# An antibody Fv against a bacterial CPCC domain protein

The target is a cysteine-rich CPCC domain-containing protein from bacteria, and the sequence used may represent just one of its domains. The binding site spans a helical face in the C-terminal half, the cysteine-rich loop near the N-terminus and a loop near the C-terminus.

Target sequence: MRKLFRKNNTKLRCPCCNYKTLKEFGNYDICPVCFWEDDGVVDLDIISGPNHISLRQAQRNFMMFGGCDEHALSFVRKPKANEY

Starting Fv: VH: EVQLVESGPALVKPTQTLTLTCSFSGFSLDDPGVSLSWIRQPPGKALEWLALIGTMIGDDYITYSSSLKTRLTISKDTSKSQVVLTMTNMDPVDTATYYCARKGRNEYFYYFGLDLWGRGTLVTVSS VL: QPVLTQPPSASGTPGQRVTISCSGSSSNIGRYSVSWYQQVPGTAPKLLIYGNDERPSGVPDRFSGSKSATSASLAISGLQSEDEADYYCAAVDLSDEITLVFGGGTKLTVL

Here is the predicted structure of the unmutated complex.
């Protein structure tokens, strides 16, 4: 990294899948890798309004079958190299 | 090189607690999508998945076999690159080869697949 | 009893195509992808197929997988003597909590 970067970061890690897919945190952006809608909830056990499940359950779902819930499986994609 | 090595007692008496250790090298449990599972296989019988541990933001992710969950505890020690399985109240029917296996990243992250296995360790439960 | 049902045995001669079935339910194969494992006697299992039909690097393309409804199939074309092994299917299962389940295994004999 030889150039000065702008303070505005390009991607942040999704709290569900841990891939660098979010432009900013808490702005209701949908992670393309796991389909979690980022409502700014970080407490693992609070039921997320837009997702209707807790972050803990979504993390479990992602680890086991690759999406925040089963509905997500119709929409998710593999992470890109720069999302790792 | 990437390796998994199981260790533990070869012989356990009925009612005793079994403690198995999986020592791993060449990868990190903190990598996205990586997890370790324990699987057992009684002699001449089918594979049976026991437990999984992975690292997630906020907490470790752990899940157990439904039929055995009251007897199992899985944990990790990242400073030693080890995962430990404890199984209580051993019985002769628990005689099996116990395997540690990895779910790797990238190639398998959408789909559950155990891409790396240890050679297994035989545990005999007998009085 | 295993949650996923496989035939206990299968056989073929060199060069033939052999299939091994794996029957599950709506709580596993009907919802989630299938993986297949090869176990040569005296060795640990090896991942053969994941994601129903994907091959990891190093697995020959004569191994293929498929899934329809709640059942899956492993096909081995151009059968070779080295394919003599036990074959297991596996899938995520959500009948209670989310877990992994294996099939009962199929012993493939190459005649």
């Amino acid at each position: 990294m030889r150039k000065l970067f702008r303070k505005n970061n390009t991607k942040l890690r999704c709290p569900c899948c841990n891939y660098k897919t979010l432009k900013e945190f808490g702005n209701y952006d949908i992670c393309p890798v796991c389909f979690w809608e980022d409502d700014g909830v970080v407490d693992l056990d609070i039921i997320s309004g837009p997702n209707h499940i807790s972050l803990r359950q979504a993390q479990r779902n992602f680890m086991m079958f690759g999406g925040c819930d089963e509905h997500a499986l119709s929409f998710v994609r593999k992470p890109k190299a720069n999302e790792y | 090189e990437v390796q998994l090595v199981e260790s533990g007692p070869a012989l356990v008496k009925p009612t005793q607690t079994l403690t198995l250790t999986c020592s791993f090298s060449g990868f990190s449990l903190d990598d996205p999508g990586v997890s370790l599972s324990w699987i057992r296989q009684p002699p001449g019988k089918a594979l049976e998945w026991l437990a999984l541990i992975g690292t997630m933001i906020g907490d470790d992710y752990i899940t157990y076999s439904s039929s055995l969950k009251t007897r199992l505890t899985i944990s990790k020690d990242t400073s030693k690159s080890q995962v430990v399985l404890t199984m209580t109240n051993m019985d002769p029917v628990d005689t099996a080869t116990y395997y540690c296996a990895r779910k790797g990243r990238n190639e398998y992250f959408y789909y559950f697949g155990l891409d790396l296995w240890g050679r297994g360790t035989l545990v005999t439960v007998s009085s | 009893q295993p949650v996923l049902t496989q035939p206990p045995s299968a056989s073929g001669t060199p060069g033939q195509r052999v299939t091994i079935s794996c029957s599950g339910s709506s709580s596993n194969i009907g919802r989630y992808s299938v993986s297949w494992y090869q176990q040569v006697p005296g060795t640990a299992p090896k991942l053969l197929i994941y994601g129903n039909d994907e091959r990891p690097s190093g697995v020959p393309d004569r191994f293929s997988g498929s899934k329809s409804a709640t059942s899956a199939s492993l096909a081995i074309s151009g059968l070779q003597s080295e394919d003599e092994a036990d074959y297991y299917c596996a899938a995520v299962d959500l009948s209670d909590e989310i877990t992994l389940v294996f099939g009962g295994g199929t012993k493939l004999t190459v005649l």

All structures and binding effects described here were inferred by computation rather than observed. Each mutant was compared with the baseline, the best design up to that point. Binder residues are marked VH or VL and numbered sequentially along each chain; unmarked residues belong to the target.

## The edges of the site

The first mutant had phenylalanine in place of VL Tyr32, which lay against Phe65 and Glu70 and hydrogen-bonded to the latter. It was predicted to gain affinity and became the baseline. The ring kept both neighbors without the hydrogen bond, while VH Asn106 formed one to Tyr84. The position apparently needed the ring more than the hydroxyl.

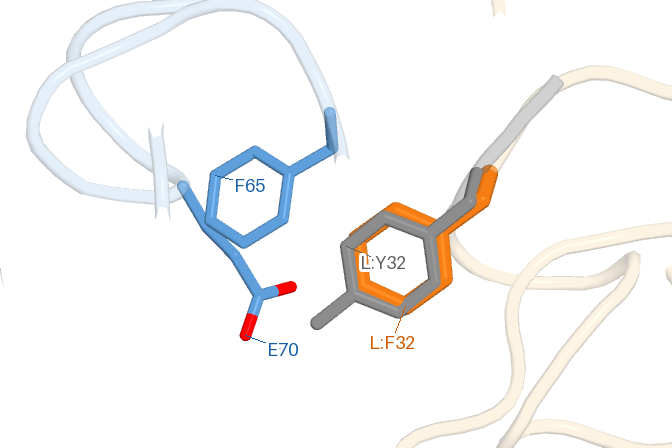
Phenylalanine in place of VL Tyr32 beside Phe65 and Glu70, with the old side chain gray, the new one orange and target residues blue. Throughout, dashed lines are the polar contacts of just the one model drawn; a bond that most other predictions lack is treated as absent in the text.

Phenylalanine was tried in place of VH Arg105, which had no stable contact in this baseline. The prediction classed it as affinity-neutral, and arginine stayed. The ring only grazed Tyr84, and VH Tyr110 lost touch with Arg77. This position probably lay too far out to contribute much.

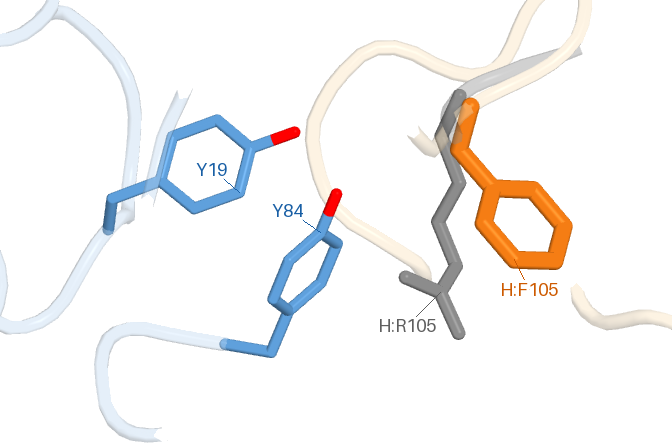
Phenylalanine in place of VH Arg105, with Tyr19 and Tyr84.

## Around Met63

Another mutant carried tyrosine in place of VH Gly33, which just brushed Met63. Computed affinity improved, and the substitution was kept. Tyrosine hydrogen-bonded to the Cys16 backbone and nestled against Cys16, Cys17, Gln59, Phe62 and Met63. Elsewhere, VL Glu54 gained a salt bridge to Lys78, while VH Pro32 let go of Tyr19 and VH Asn106 of Tyr84. The ring likely filled empty space between the cysteine-rich loop and the helix.

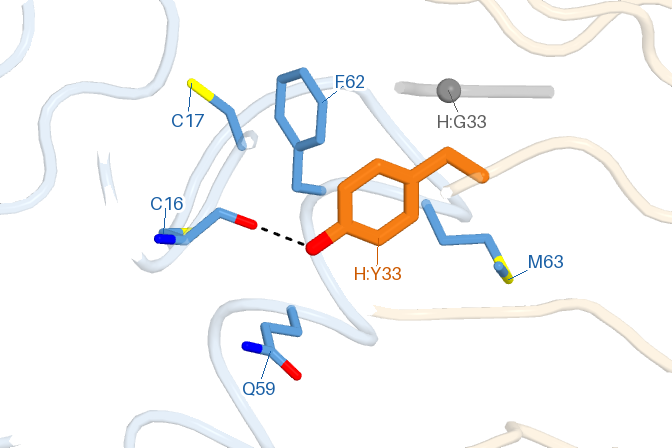
Tyrosine in place of VH Gly33, with Cys16, Cys17, Gln59, Phe62 and Met63.

Aspartate went in place of VH Gly54, also in faint contact with Met63. This mutant was expected to lose affinity and was dropped. Aspartate pressed against Met63 and the pose shifted, creating some contacts but breaking the salt bridge from VH Asp59 to Arg56 and parting VL Phe32 from Glu70. A carboxylate was probably costly to bury beside a nonpolar methionine.

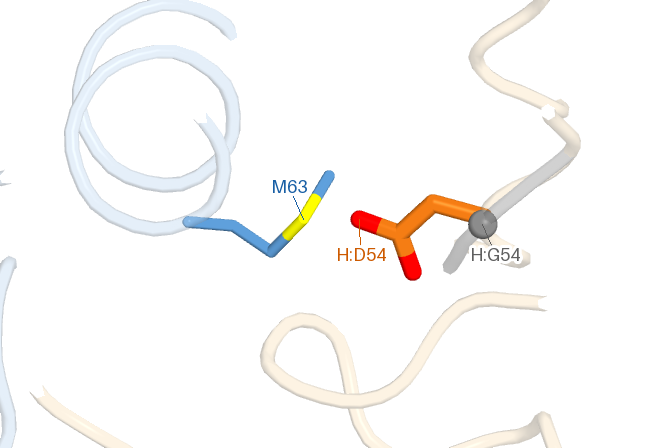
Aspartate in place of VH Gly54 beside Met63, with the old binder overlaid on the new pose.

Leucine was put in place of VH Met56, which rested on Gln59, Arg60 and Met63. The change was modelled as affinity-enhancing and entered the baseline. Leucine kept the same partners, and neighboring VH Ile57 added side-chain contact with Gln59. A branched, less flexible side chain may have fitted the helix surface at a lower entropic cost.

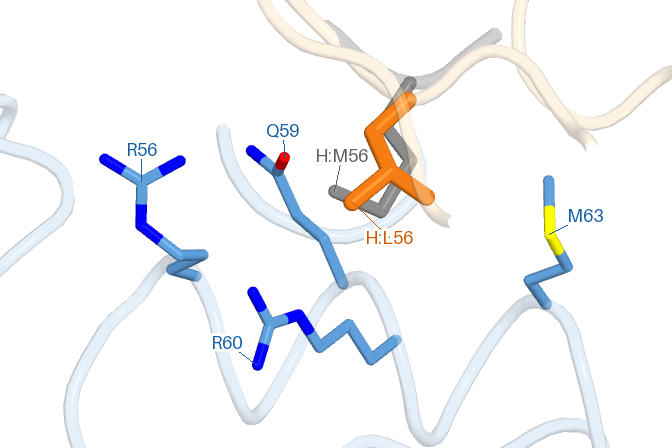
Leucine in place of VH Met56, with Arg56, Gln59, Arg60 and Met63.

## The charged flanks

With lysine in place of VL Arg31, the salt-bridge partner of Glu70, predicted affinity held steady, so the baseline was unchanged. Lysine preserved the bridge and lay along Glu70, though VH Ser35 lost contact with Met63 and VH Tyr110 with Arg77. Either positive side chain seemed to serve.

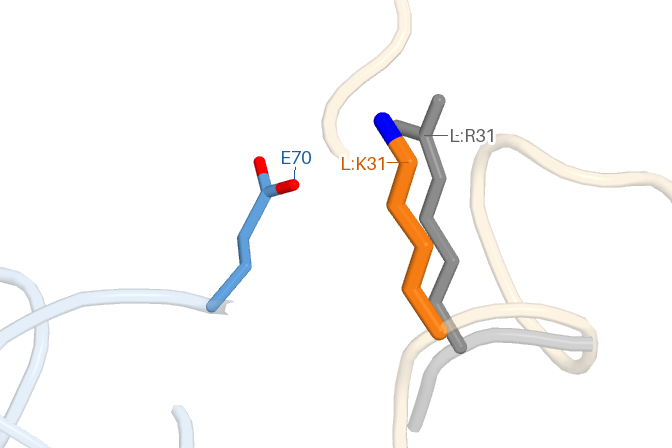
Lysine in place of VL Arg31, with Glu70.

Glutamate in place of VH Asp59 altered the salt-bridge partner of Arg56. The mutant was predicted to keep the baseline's affinity and was not adopted. The longer side chain retained the bridge and leaned against Arg56, suggesting that charge mattered more than reach.

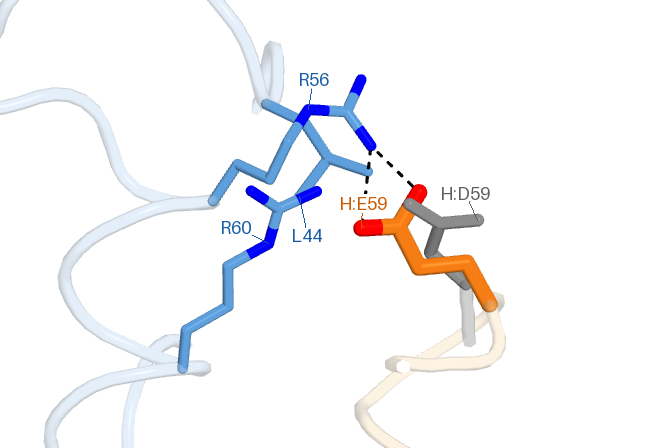
Glutamate in place of VH Asp59, with Leu44, Arg56 and Arg60.

Histidine was tried in place of VH Arg105, which now sat near the similarly charged Arg13. The computed effect was neutral, and arginine remained. Histidine found no lasting partner, and VH Tyr110 again slipped off Arg77. Any repulsion from Arg13 was presumably weak.

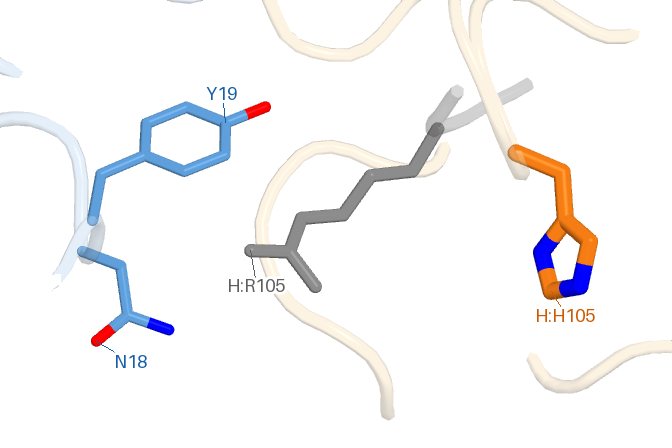
Histidine in place of VH Arg105, with Asn18 and Tyr19.

## The base and tip of CDR-H2

A double mutant had arginine in place of VH Leu52 and threonine in place of VH Ile57. The leucine had touched Met64; the isoleucine had touched Asn18 and Gln59, with a backbone hydrogen bond to Gln59. Predicted affinity declined sharply, and the pair was discarded. The complex could not be modelled reliably, leaving no new contacts to interpret. A bulky charge near Met64 or reduced nonpolar surface at VH 57 could have been responsible.

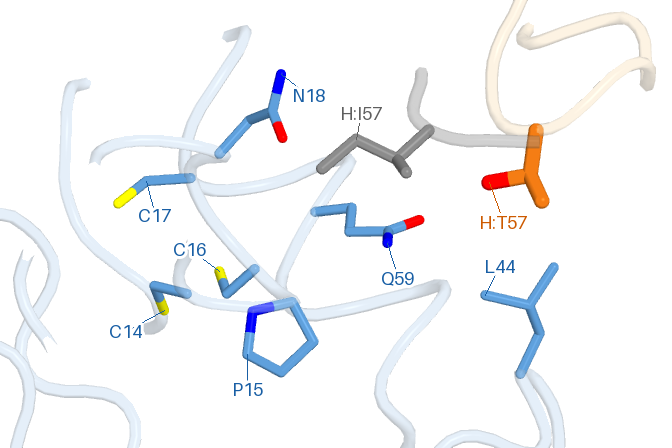
Threonine in place of VH Ile57, with the Cys14–Asn18 loop, Leu44 and Gln59.

## CDR-H3 and the C-terminal loop

Tryptophan went in place of VH Tyr110, which lay along Arg77 and Lys78 and hydrogen-bonded to the Lys78 backbone. The mutant was expected to match the baseline and was set aside. Tryptophan covered Val76 through Lys78, and a backbone-to-backbone hydrogen bond with Gly66 replaced the old one. This loop seemed to accommodate a larger ring without rewarding it.

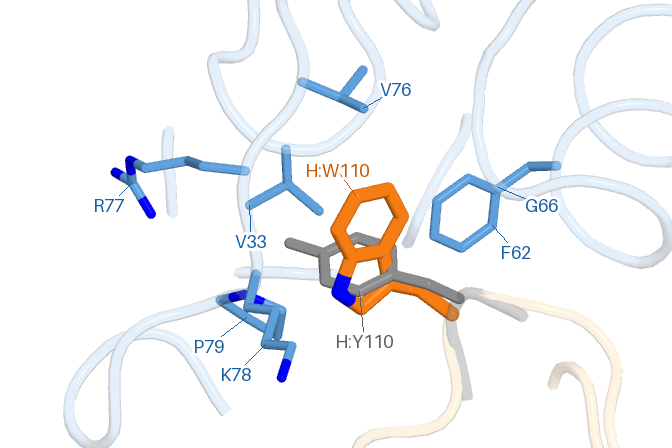
Tryptophan in place of VH Tyr110, with Gly66, Val76, Arg77 and Lys78.

Phenylalanine in place of VH Tyr110 removed the hydroxyl from that same contact. It was classed as neutral in predicted affinity, so tyrosine stayed. The ring touched Val33, Val76, Arg77 and Lys78 without a hydrogen bond, implying that broad nonpolar contact could do the job.

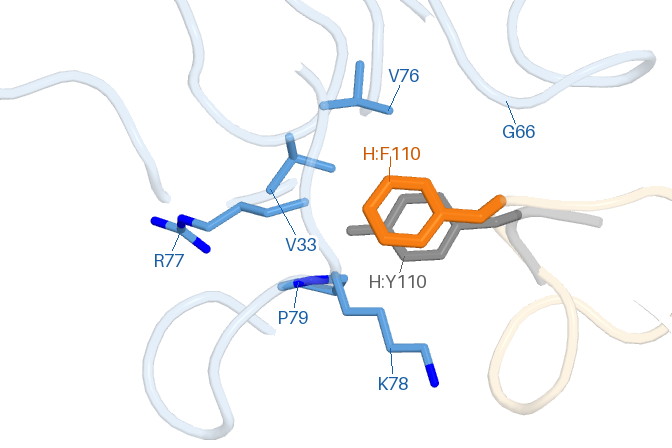
Phenylalanine in place of VH Tyr110, with Val33, Val76, Arg77 and Lys78.

## The helical face and its rim

One mutant combined glycine in place of VH Tyr33, methionine in place of VH Leu56 and glutamate in place of VH Asp59. These residues had, respectively, linked the cysteine-rich loop to the helix, covered Gln59, Arg60 and Met63, and paired with Arg56. Modelled affinity declined, and the baseline stood. Glycine only skimmed Met63, methionine missed Arg60, and glutamate kept the bridge while reaching Leu44. Since glutamate alone had been neutral, the two reversions were the likely cause.

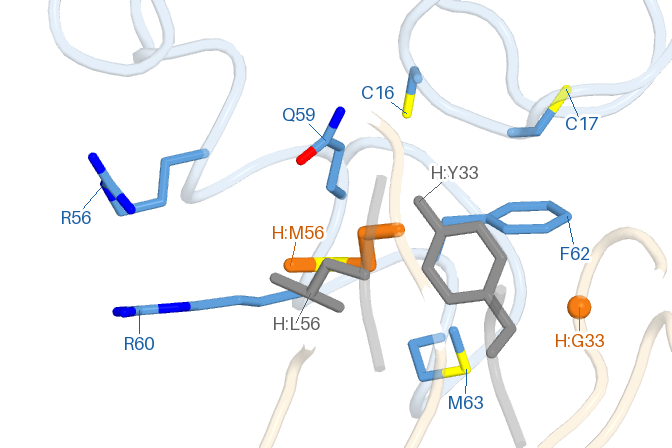
Glycine in place of VH Tyr33 and methionine in place of VH Leu56, with Cys16, Cys17, Gln59, Arg60, Phe62 and Met63.

Alanines were put in place of VH Gly54, which grazed Met63, and VH Gly113, which had no persistent target contact. The mutant was predicted to gain affinity, and both were carried forward. Neither alanine added appreciable contact, although VH Lys103 reached Met63 and VH Leu52 left Met64. The contacts did not explain the gain; either methyl group may have steadied its loop, without the charge that aspartate had brought to VH 54.

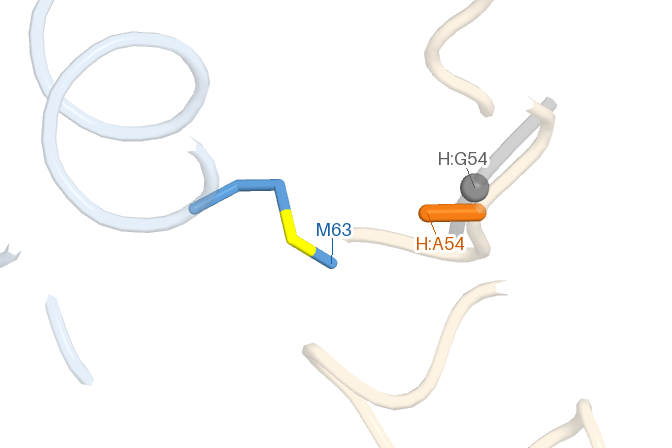
Alanine in place of VH Gly54, with Met63.

Glycine in place of VH Leu56 removed the side chain covering Gln59, Arg60 and Met63. The prediction was strongly affinity-reducing, and leucine was retained. Glycine made no stable contact, and VH Tyr33 lost Gln59, Met63 and its hydrogen bond to Cys16, moving toward Tyr19. Leucine probably both covered the helix and helped hold that tyrosine in position.

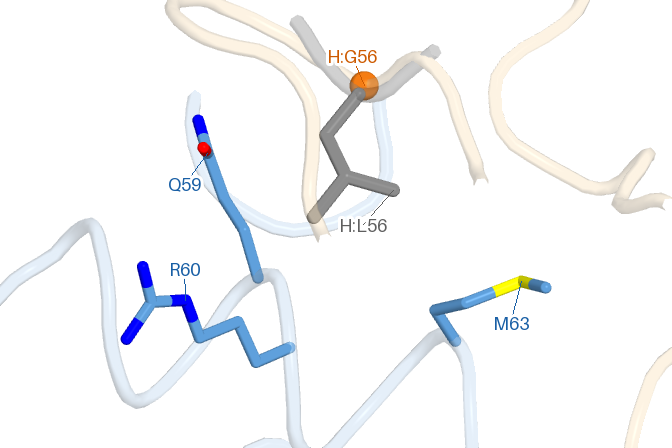
Glycine in place of VH Leu56, with Gln59, Arg60 and Met63.

A triple mutant carried phenylalanine in place of VH Gly58, proline in place of VH Arg105 and methionine in place of VH Tyr110. The originals had, respectively, brushed Leu44 and Gln59, sat near Arg13, and rested on Arg77 and Lys78. Computed affinity held steady, and none was kept. Phenylalanine met Leu44, Leu55 and Gln59, proline had no steady partner, and methionine spanned Val76 through Lys78. VH Tyr33 moved its hydrogen bond to Cys17 and lost Gln59, so gains and losses may have cancelled.

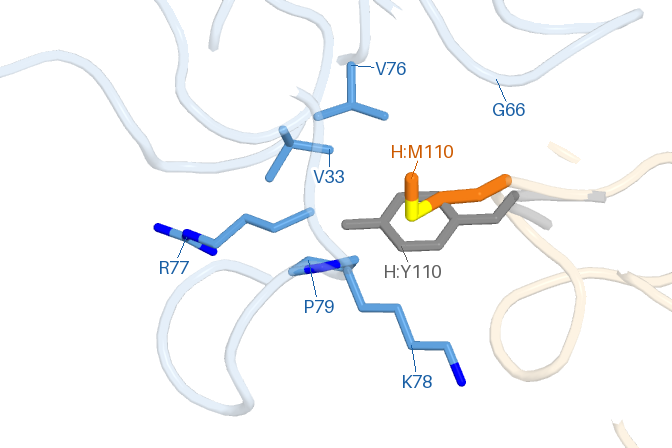
Methionine in place of VH Tyr110, with Val76, Arg77 and Lys78.

## The surroundings of Glu70, Lys78 and Met64

Another combination had asparagine in place of VH Gly58, lysine in place of VL Arg31 and asparagine in place of VL Leu94. The glycine had skimmed Leu44 and Gln59, the arginine had bridged to Glu70, and the leucine had grazed Glu70. The mutant was expected to gain affinity and became the baseline. VL Asn94 hydrogen-bonded to Glu70, VL Lys31 kept the bridge, and VH Asn58 only brushed Leu44. Elsewhere, VH Asp59 reached Leu44 and VH Tyr110 reached Gly66. An amide plausibly suited the carboxylate better than leucine had, but that substitution was never tested alone.

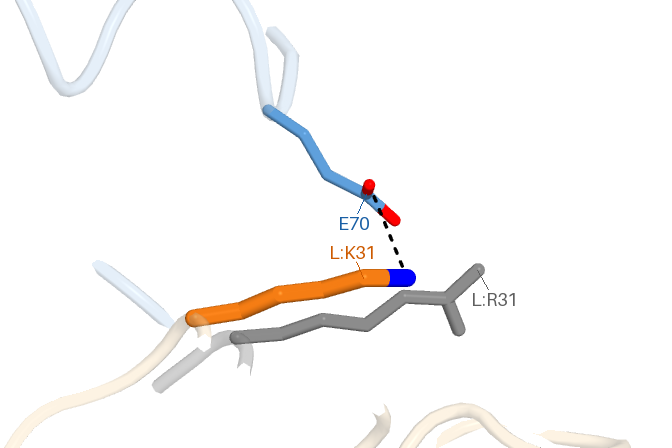
Lysine in place of VL Arg31, with Glu70.

Asparagine was tried in place of VH Tyr111, which leaned on Lys78. It was modelled as affinity-neutral and was not adopted. Asparagine lost that contact, while VH Tyr61 picked up Met63. The ring's contribution was probably small or easily offset.

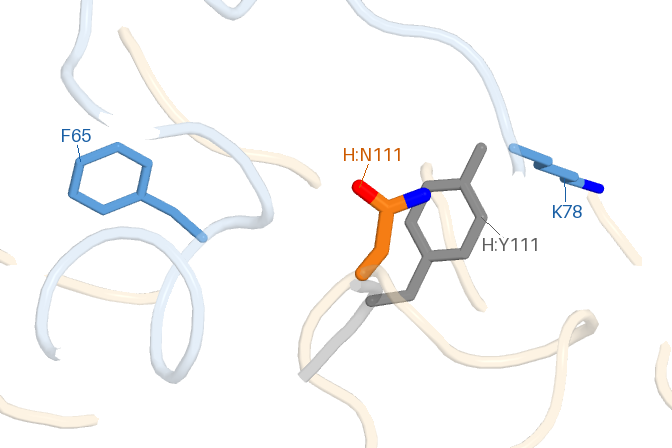
Asparagine in place of VH Tyr111, with Phe65 and Lys78.

A further mutant had leucine in place of both VH Tyr61 and VH Tyr111, plus valine in place of VL Ile98. The tyrosines had touched Arg60 and Met64, and Lys78, respectively; the isoleucine had touched Met64. Predicted affinity declined, and the mutant was dropped. In a shifted pose, VH Leu61 met Gln59, Arg60 and Met63, VL Val98 met Arg60, Met64 and Phe65, and VH Leu111 had no stable partner. VH Tyr33 lost Cys17, Gln59 and its hydrogen bond to Cys16. Because VH 111 had tolerated asparagine, shrinking the side chains around Met64 was the likelier cause.

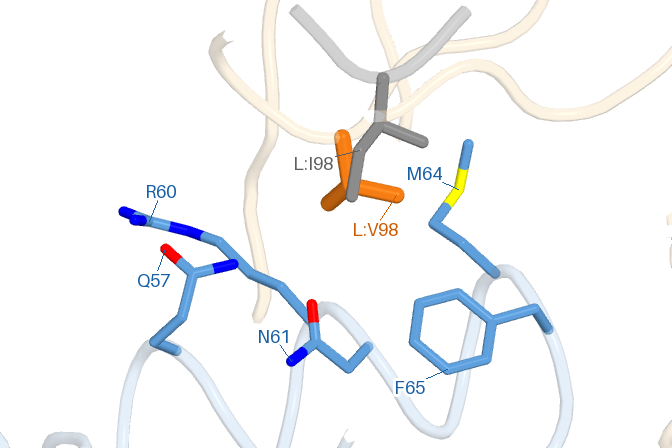
Valine in place of VL Ile98, with Arg60, Met64 and Phe65.

## The resulting design

The best design carried VH Tyr33, Ala54, Leu56, Asn58 and Ala113, with VL Lys31, Phe32 and Asn94. Its interface was modelled with confidence, and it was predicted to bind far better than the starting Fv.

Final Fv: VH: EVQLVESGPALVKPTQTLTLTCSFSGFSLDDPYVSLSWIRQPPGKALEWLALIATLINDDYITYSSSLKTRLTISKDTSKSQVVLTMTNMDPVDTATYYCARKGRNEYFYYFALDLWGRGTLVTVSS VL: QPVLTQPPSASGTPGQRVTISCSGSSSNIGKFSVSWYQQVPGTAPKLLIYGNDERPSGVPDRFSGSKSATSASLAISGLQSEDEADYYCAAVDNSDEITLVFGGGTKLTVL

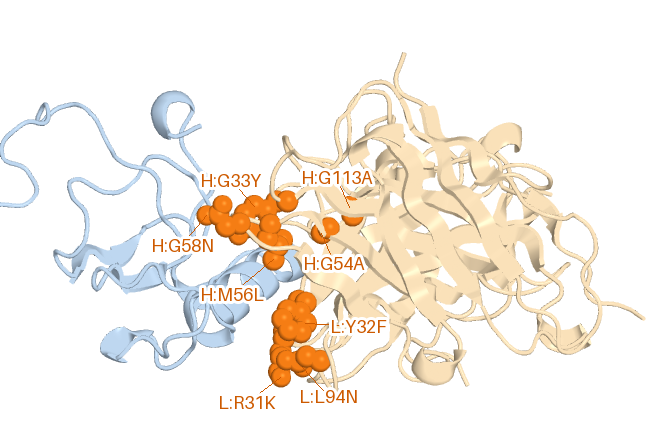
The whole final complex, with the target pale blue, the binder pale orange and side chains differing from the start as orange spheres.

## What the target wants from a binder

The predictions favored close, largely nonpolar coverage of the helix from Gln59 to Phe65. Tyrosine at VH 33 linked that helix to the cysteine-rich loop, and leucine at VH 56 outperformed both methionine and glycine. VH Tyr61, VH Phe112, VL Val92 and VL Ile98 surrounded Met64, while VL 32 preferred phenylalanine to tyrosine beside Phe65.

On the flanks, the favored designs paired Arg56 with either acidic residue at VH 59, and Glu70 with either arginine or lysine at VL 31, possibly helped by asparagine at VL 94. VH 110 accepted any of the large aromatic rings tried, whereas VH 105 and VH 111 seemed to matter little.

The predictions argued against glycine at VH 33 or VH 56 and against aspartate at VH 54, where a small uncharged residue suited Met63. More tentatively, since these substitutions came in combinations, they disfavored a charge at VH 52, a polar residue at VH 57 and smaller side chains around Met64.